# Design review: a minibinder for a Paenibacillus YopX family protein

The starting design is a 94-residue minibinder that lays its β-strands and adjoining loops against a YopX family protein from Paenibacillus.

Starting design: QHYKAKGFSAKLVKIVDPDGKRVLYRLTINYQGRIIIIFLLPKGKLWVAQKISASTLARLLKKLGMDVTEDNGILTLKAPDDKGRQRRYRYRDQ

Target: MIDIKFRGKRLDNGEWVFGDIWQHNGRVDIVDHRAQSHPVDHETVGQYVNYYGLEFYDGDIMLIACDCDSGYGCTHNDGIYTVVWNKETAGYALKSQSNGRLYPLDEYGEENMHVAGNIHDNPELLQPQGENKLG

The predicted pose of the binder on its target:
């Protein structure tokens, strides 16, 4: 049985709350483990995912960074990705920050995947690297 | 934790993933409005979001007062692990 839960940022304080989702009259709430309902910003709502023990949410920022000294083929695409829903495959995927392409979760080993933030708290991680000359 | 030097600053943030098992650090440097994003990974890899040479990055980190050395394109930074113990993180430019 899959875990079904969500997160959202509370409208009253901007803090994350986790639990069940509830929608009524254009309002979205997250109901926590104490059955308390919290109105949330619907744009911040994301579903929990457990992928072979790796836990994350829709909208998380995933760093792919492997120990690729061995030259193992799939490890050379290190970088910043976002967790998004891919409607064509009906599954979560990794959207590359550098090229915008969608990669399936099994493209990289979970041991090389690191939750590095999320699109709501860490938009700076997604900024283009147009000024790559430092020094 | 915050680091400051003339003309730039940095902030080190501990990140624990939702399962609580994976810990990394994010080091964000603001250098004259330019953002450098660095991750210190649990296996001792220093990963940098921007293209930057090991020698240039080492000079910036030294100016911030961090314990860093560079030799032949390999940067080694001494910084805390998930339990606060000092460990080595290495970066080699592409």
């Amino acid at each position: 049985m899959i875990d079904i839960k969500f997160r959202g940022k509370r409208l009253d304080n901007g803090e994350w709350v986790f639990g069940d989702i509830w929608q009524h009259n254009g309002r979205v709430d997250i109901v926590d483990h104490r059955a308390q309902s919290h109105p949330v910003d619907h744009e911040t709502v994301g579903q929990y995912v457990n992928y072979y023990g790796l836990e994350f949410y829709d909208g998380d920022i995933m760093l792919i960074a492997c120990d690729c000294d061995s030259g193992y083929g799939c490890t050379h695409n290190d970088g910043i990705y976002t967790v998004v829903w891919n409607k064509e495959t009906a599954g979560y995927a990794l959207k590359s920050q550098s090229n915008g392409r969608l990669y399936p979760l099994d493209e990289y080993g979970e041991e090389n995947m690191h939750v590095a933030g999320n699109i709501h708290d860490n938009p700076e991680l997604l900024q283009p690297q147009g000024e790559n000359k430092l020094g | 934790q915050h680091y400051k030097a003339k003309g730039f600053s940095a902030k080190l943030v501990k990140i624990v993933d939702p399962d609580g098992k994976r810990v990394l650090y994010r080091l964000t440097i603001n250098y004259q409005g330019r953002i450098i994003i660095i991750f210190l990974l649990p296996k001792g890899k220093l990963w940098v979001a921007q293209k930057i040479s090991a020698s240039t990055l080492a000079r910036l980190l030294k100016k911030l007062g961090m314990d860093v050395t560079e030799d032949n394109g390999i940067l080694t930074l001494k910084a805390p692990d998930d339990k606060g113990r000092q460990r080595r993180y290495r970066y080699r430019d592409q």

The binder's Ile37, Phe39, Leu41 and Trp47 cover a largely nonpolar surface that includes target Leu63, Ile80, His114, Ala116 and Leu125. Around it, binder Pro18 and Asp19 rest against target Glu55, and binder Lys45 pairs with target Asp78.

All structures here are computer models, and the effects on binding are predicted from them rather than measured. Each trial is compared with the baseline, the best design so far, and every swap is in the binder.

## 1. Arg26Val and Ile52Met

Together, Arg26Val and Ile52Met leave predicted affinity about the same, and neither is kept. On strand 3, Arg26 donates a hydrogen bond to the backbone of target Ala116, whereas valine only grazes Ala116 and Leu125. Position 52 has no stable contact in either form, so the hydrogen bond appears dispensable.

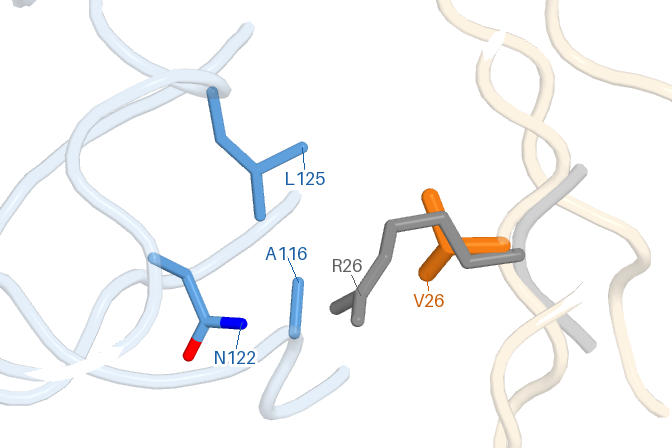
Arg26Val, with the old side chain in gray, the new one in orange and target Ala116, Asn122 and Leu125 in blue. Each close-up shows one of several predicted models, with close polar atoms joined by dashes; the discussion ignores those that don't recur across predictions.

## 2. Arg34Met

Arg34Met makes little difference to predicted binding and is set aside. This strand 4 position gives up a salt bridge with target Glu131 and lies against target Leu134 instead, as do binder Tyr31 and Thr56. The nonpolar contact may offset the lost charge pair.

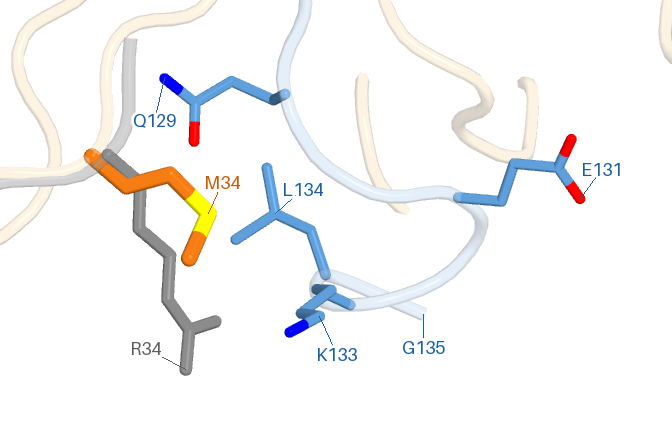
Arg34Met near target Glu131, Lys133 and Leu134.

## 3. Arg34Ala and Phe39Ile

Predicted affinity falls sharply with Arg34Ala and Phe39Ile, so the baseline stands. The variant cannot be placed reliably on the target. In the baseline, Arg34 pairs with target Glu131, and Phe39 reaches from strand 4 across target Leu63, Ala116 and Leu125. Since methionine can replace Arg34, loss of the ring is the likelier cause, though neither swap is tested alone.

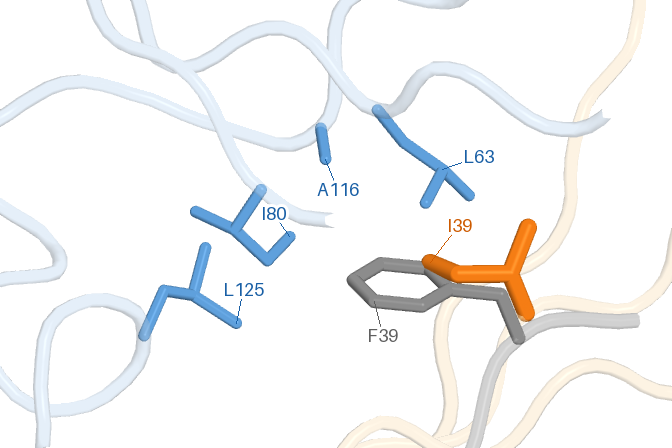
Phe39Ile with target Leu63, Ile80, Ala116 and Leu125.

## 4. Lys43Arg and Ala49Lys

The loop swaps Lys43Arg and Ala49Lys are predicted to improve binding, and both enter the baseline. Lys43 has no lasting partner, but Arg43 lies against target Asp67 and hydrogen-bonds to it through the binder backbone. Where Ala49 only brushes target Gln129, Lys49 meets Leu125, bonds to the backbone of Gln127 and uses its own backbone to bond to Gln129. Binder Gln50 loses its bond to that glutamine. Both loops seem better anchored, and either could account for the gain.

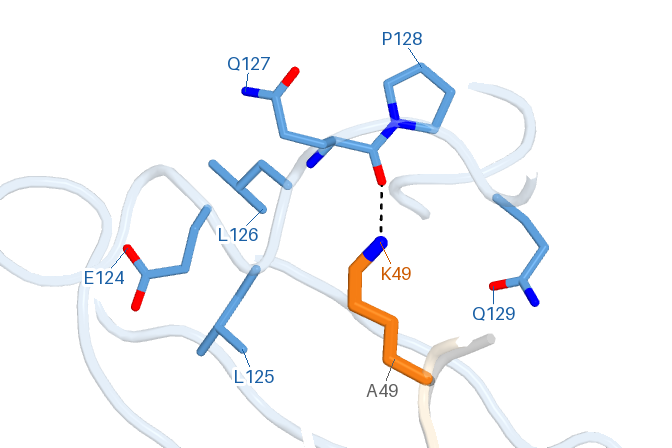
Ala49Lys alongside target Leu125, Gln127 and Gln129.

## 5. Leu41Tyr and Arg92His

Combining Leu41Tyr with Arg92His is predicted to impair binding severely, and the pair is dropped. In the baseline, Leu41 on strand 4 touches target His114, and Arg92 on strand 8 bonds to the backbone of target Ser70. The variant yields no dependable model of the complex. Tyrosine may be too bulky here, but its effect cannot be separated from the histidine's.

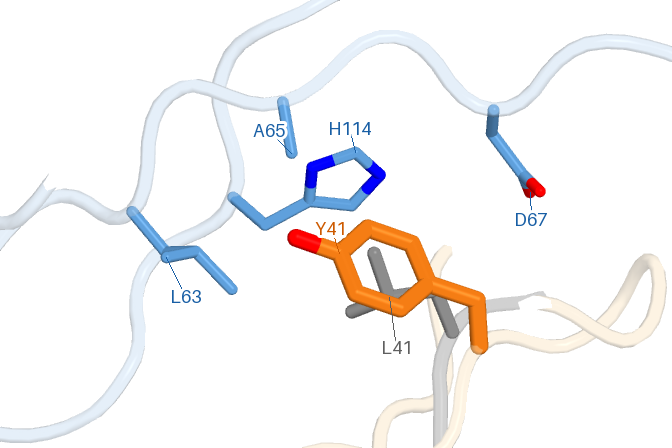
Leu41Tyr among target Leu63, Ala65, Asp67 and His114.

## 6. Ile37Ala and Arg92Val

With Ile37Ala and Arg92Val, predicted affinity falls far below the baseline, and neither is retained. Ile37 on strand 4 fits against target Glu124 and Leu125, while alanine scarcely reaches the leucine. Val92 gives up the contact with target Ser70. Poorer cover of Leu125 is a plausible cause, although position 92 may contribute.

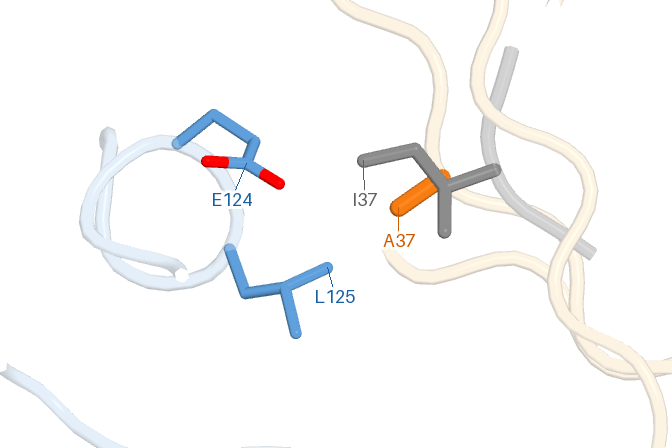
Ile37Ala opposite target Glu124 and Leu125.

## 7. Trp47Lys and Arg92Gln

Trp47Lys with Arg92Gln brings a large fall in predicted affinity and is discarded. Trp47 on strand 5 normally spreads over target Leu63, Gly79 and Ile80, but the variant's placement is too uncertain to read. A charged, flexible lysine probably suits that nonpolar patch poorly. However, every swap of Arg92 accompanies a steep loss, so its contact with target Ser70 may also matter.

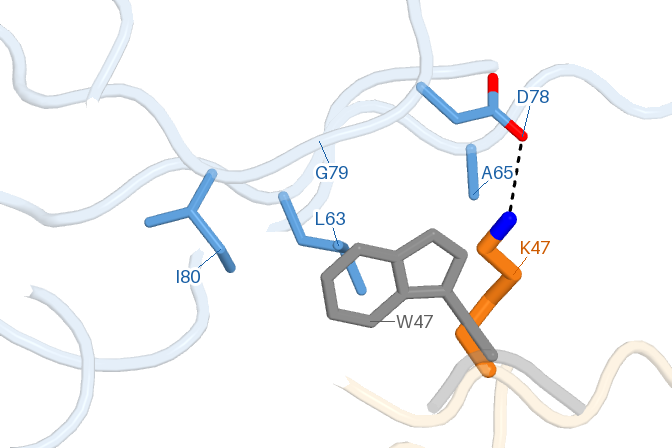
Trp47Lys with target Leu63, Gly79 and Ile80.

## 8. Ile15Val

Predicted binding holds steady with Ile15Val, and the baseline keeps isoleucine. Both side chains reach target Ala116 from strand 2, which suggests that the smaller branched residue is enough for this contact.

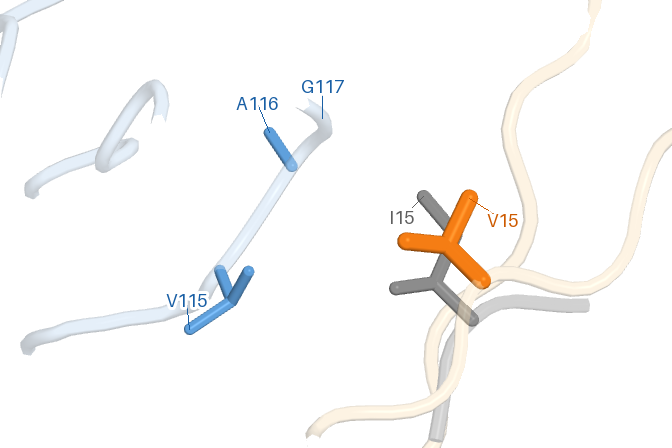
Ile15Val beside target Val115, Ala116 and Gly117.

## 9. Leu41Phe

Leu41Phe is predicted to impair binding, so leucine stays. The ring keeps the contact with target His114 and extends to Leu63, Ala65 and Asp67. Broader contact need not mean a better fit: the ring may crowd the site or screen the aspartate from water. Either reading agrees with the tyrosine variant in trial 5.

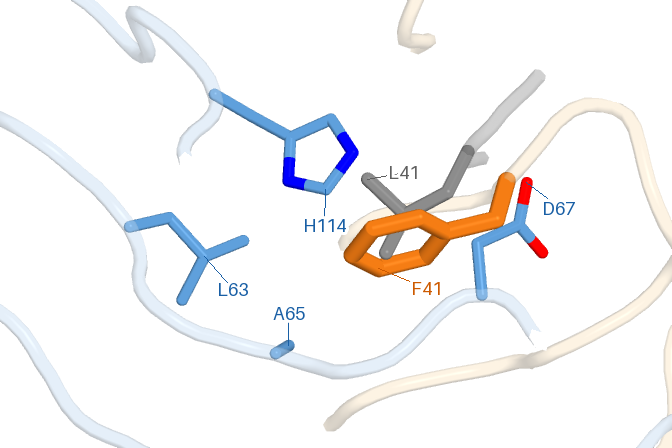
Leu41Phe among target Leu63, Ala65, Asp67 and His114.

## 10. Gly33Thr

Gly33Thr has no appreciable effect on predicted affinity and is not adopted. Neither residue engages the target consistently, and the loop seems able to accept a small side chain.

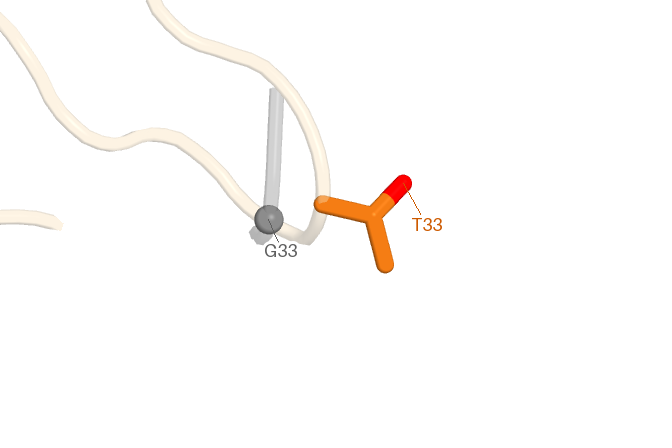
Gly33Thr, with the old binder overlaid on the new pose and no target residue near enough to draw.

## 11. Arg43Met and Lys49Tyr

Predicted affinity falls steeply when Arg43Met is paired with Lys49Tyr, and the baseline is unchanged. Met43 lets go of target Asp67. Tyr49 remains well engaged, lying on target Ile80, Leu125 and Gln129 and bonding to the backbones of Leu125 and Gln127. Removing the positive charge near Asp67 may be the cost. The tyrosine could also disturb the fit, as binder Arg26 and Ile37 lose contacts too.

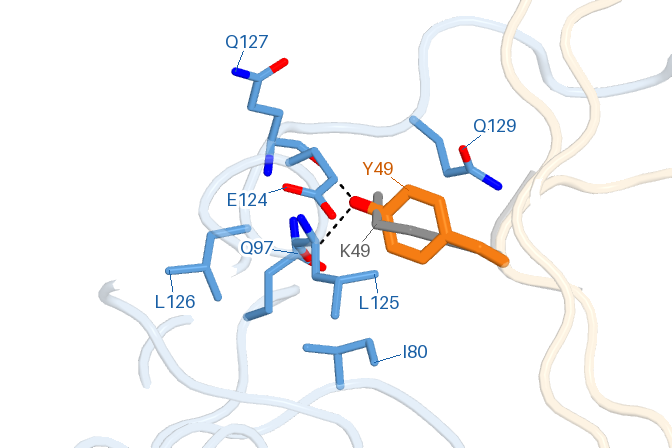
Lys49Tyr near target Ile80, Leu125, Gln127 and Gln129.

## 12. Pro18His

With Pro18His, predicted affinity rises, and the swap is carried forward. Proline in this loop touches only target Glu55. Histidine keeps that contact, extends to Phe56 and Tyr57, and hydrogen-bonds to Asp60. A flat ring that can donate a hydrogen bond appears well matched to this aromatic and acidic part of the target.

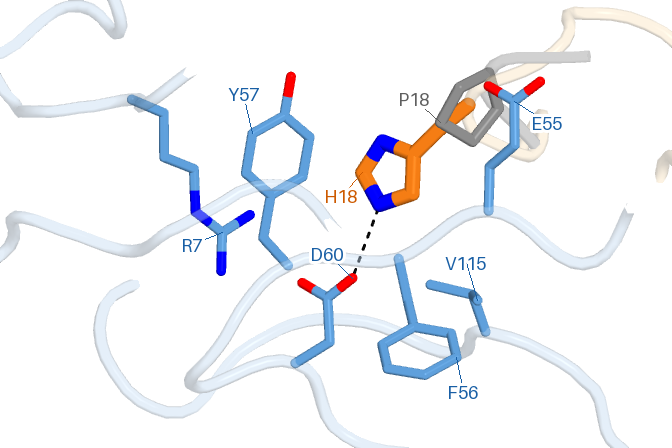
Pro18His with target Glu55, Phe56, Tyr57 and Asp60.

## 13. Phe39Val and Arg59Met

Phe39Val and Arg59Met together are predicted to impair binding greatly and are not kept. Valine still touches target Leu63 but falls short of Ala116 and Leu125, and binder Trp47 slips off target Gly79. Position 59, on the helix, has no regular partner before or after. As in trial 3, the evidence points toward the missing phenyl ring without isolating it.

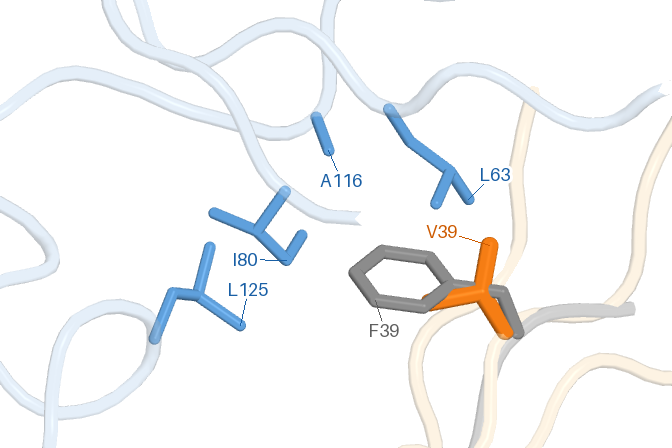
Phe39Val facing target Leu63, Ile80, Ala116 and Leu125.

## 14. Ile15Trp

Ile15Trp lowers predicted affinity, so isoleucine remains. The indole spreads beyond target Ala116 to Val115 and Gly117, but binder His18 loses its hold on target Glu55, Phe56 and Asp60. The large side chain seems to gain its contacts by displacing the neighbouring loop.

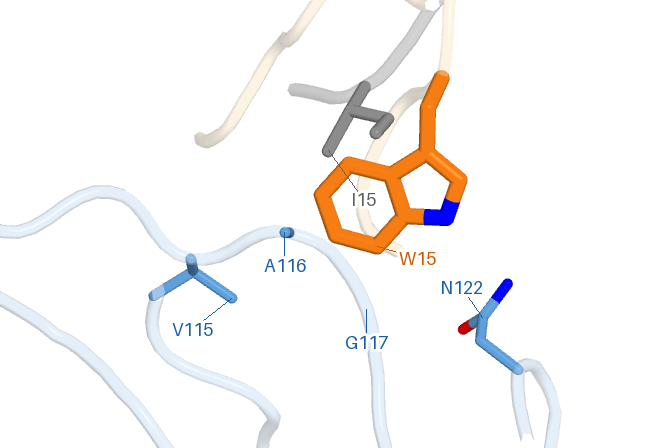
Ile15Trp beside target Val115, Ala116 and Gly117.

## 15. Lys49Leu

Lys49Leu is about level with the baseline in predicted binding, and lysine is retained. Leucine loses the hydrogen bonds to target Gln127 and Gln129, stays against Leu125 and Gln129, and adds Ile80. Nonpolar contact may make up for those bonds, and a positive charge here appears unnecessary.

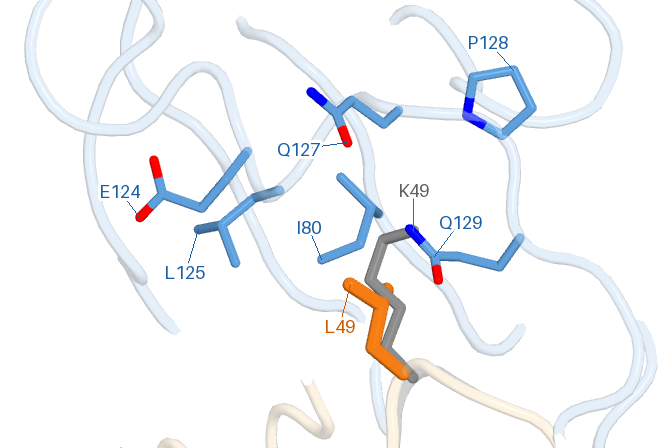
Lys49Leu near target Ile80, Leu125, Gln127 and Gln129.

## 16. Asp19Ser

Asp19Ser is predicted to improve binding and joins the baseline. The loop aspartate sits against target Glu55, bringing negative charges close together. Serine is small and neutral and makes only glancing contact with the glutamate, so the gain probably comes from relieving repulsion.

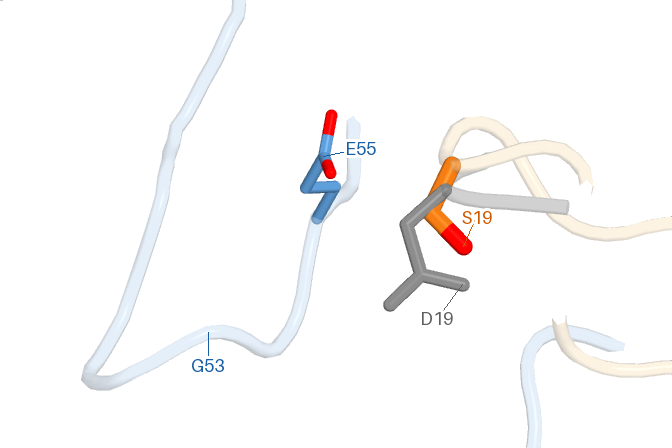
Asp19Ser next to target Gly53 and Glu55.

## 17. Trp47Phe

Predicted affinity hardly moves with Trp47Phe, and tryptophan stays. Phenylalanine still covers target Leu63 and Gly79 and exchanges Ile80 for Asp78, while binder Lys49 picks up target Ile80. Set beside trial 7, this suggests that a flat nonpolar face matters more than the indole itself.

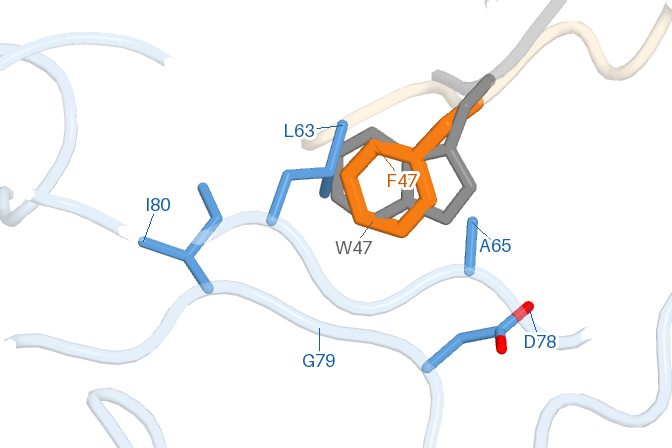
Trp47Phe with target Leu63, Asp78, Gly79 and Ile80.

## 18. Asp93Asn

Asp93Asn leaves predicted binding essentially unchanged and is not taken up. Neither side chain makes persistent contact with the target, which probably explains why removing the charge matters so little.

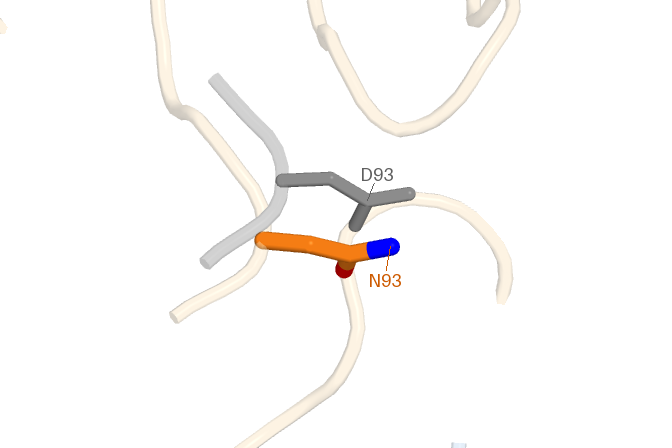
Asp93Asn, with no target residue close enough to show.

## The best design and what the predictions favor

The best design carries Pro18His, Asp19Ser, Lys43Arg and Ala49Lys. It ranks far above the start in predicted binding, and its confidently modelled interface includes a salt bridge between binder Arg43 and target Asp67.

Final design: QHYKAKGFSAKLVKIVDHSGKRVLYRLTINYQGRIIIIFLLPRGKLWVKQKISASTLARLLKKLGMDVTEDNGILTLKAPDDKGRQRRYRYRDQ

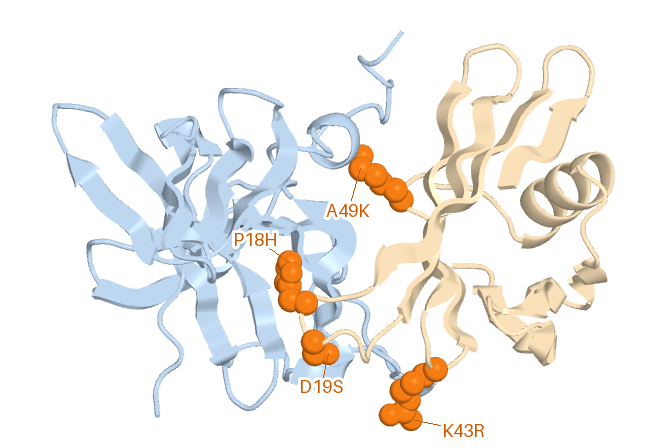
The whole final complex, with the target in pale blue, the binder in pale orange and side chains that differ from the start as orange spheres.

The predictions favor a nonpolar binder face over target Leu63, Ile80, His114, Ala116 and Leu125. That means phenylalanine at binder position 39, tryptophan or phenylalanine at 47, isoleucine at 37 and leucine at 41. The case against shrinking 37 or 39, or placing a charge at 47, rests on paired swaps. Binder Arg92 changes in some of those pairs and is prudent to keep.

Around this face, the models prefer binder histidine at 18, reaching target Phe56, Tyr57 and Asp60, and a small neutral residue at 19, beside target Glu55. Binder arginine at 43, facing target Asp67, is favored together with lysine at 49, where leucine serves about equally well. Binder positions 26, 33, 34, 52 and 93 each tolerate a substitution.

For predicted affinity, the other things to avoid in the binder are an acid at 19, an aromatic ring at 41 and tryptophan at 15, where isoleucine or valine suffices. At both 15 and 41, a larger side chain touches more of the target yet is predicted to bind less well.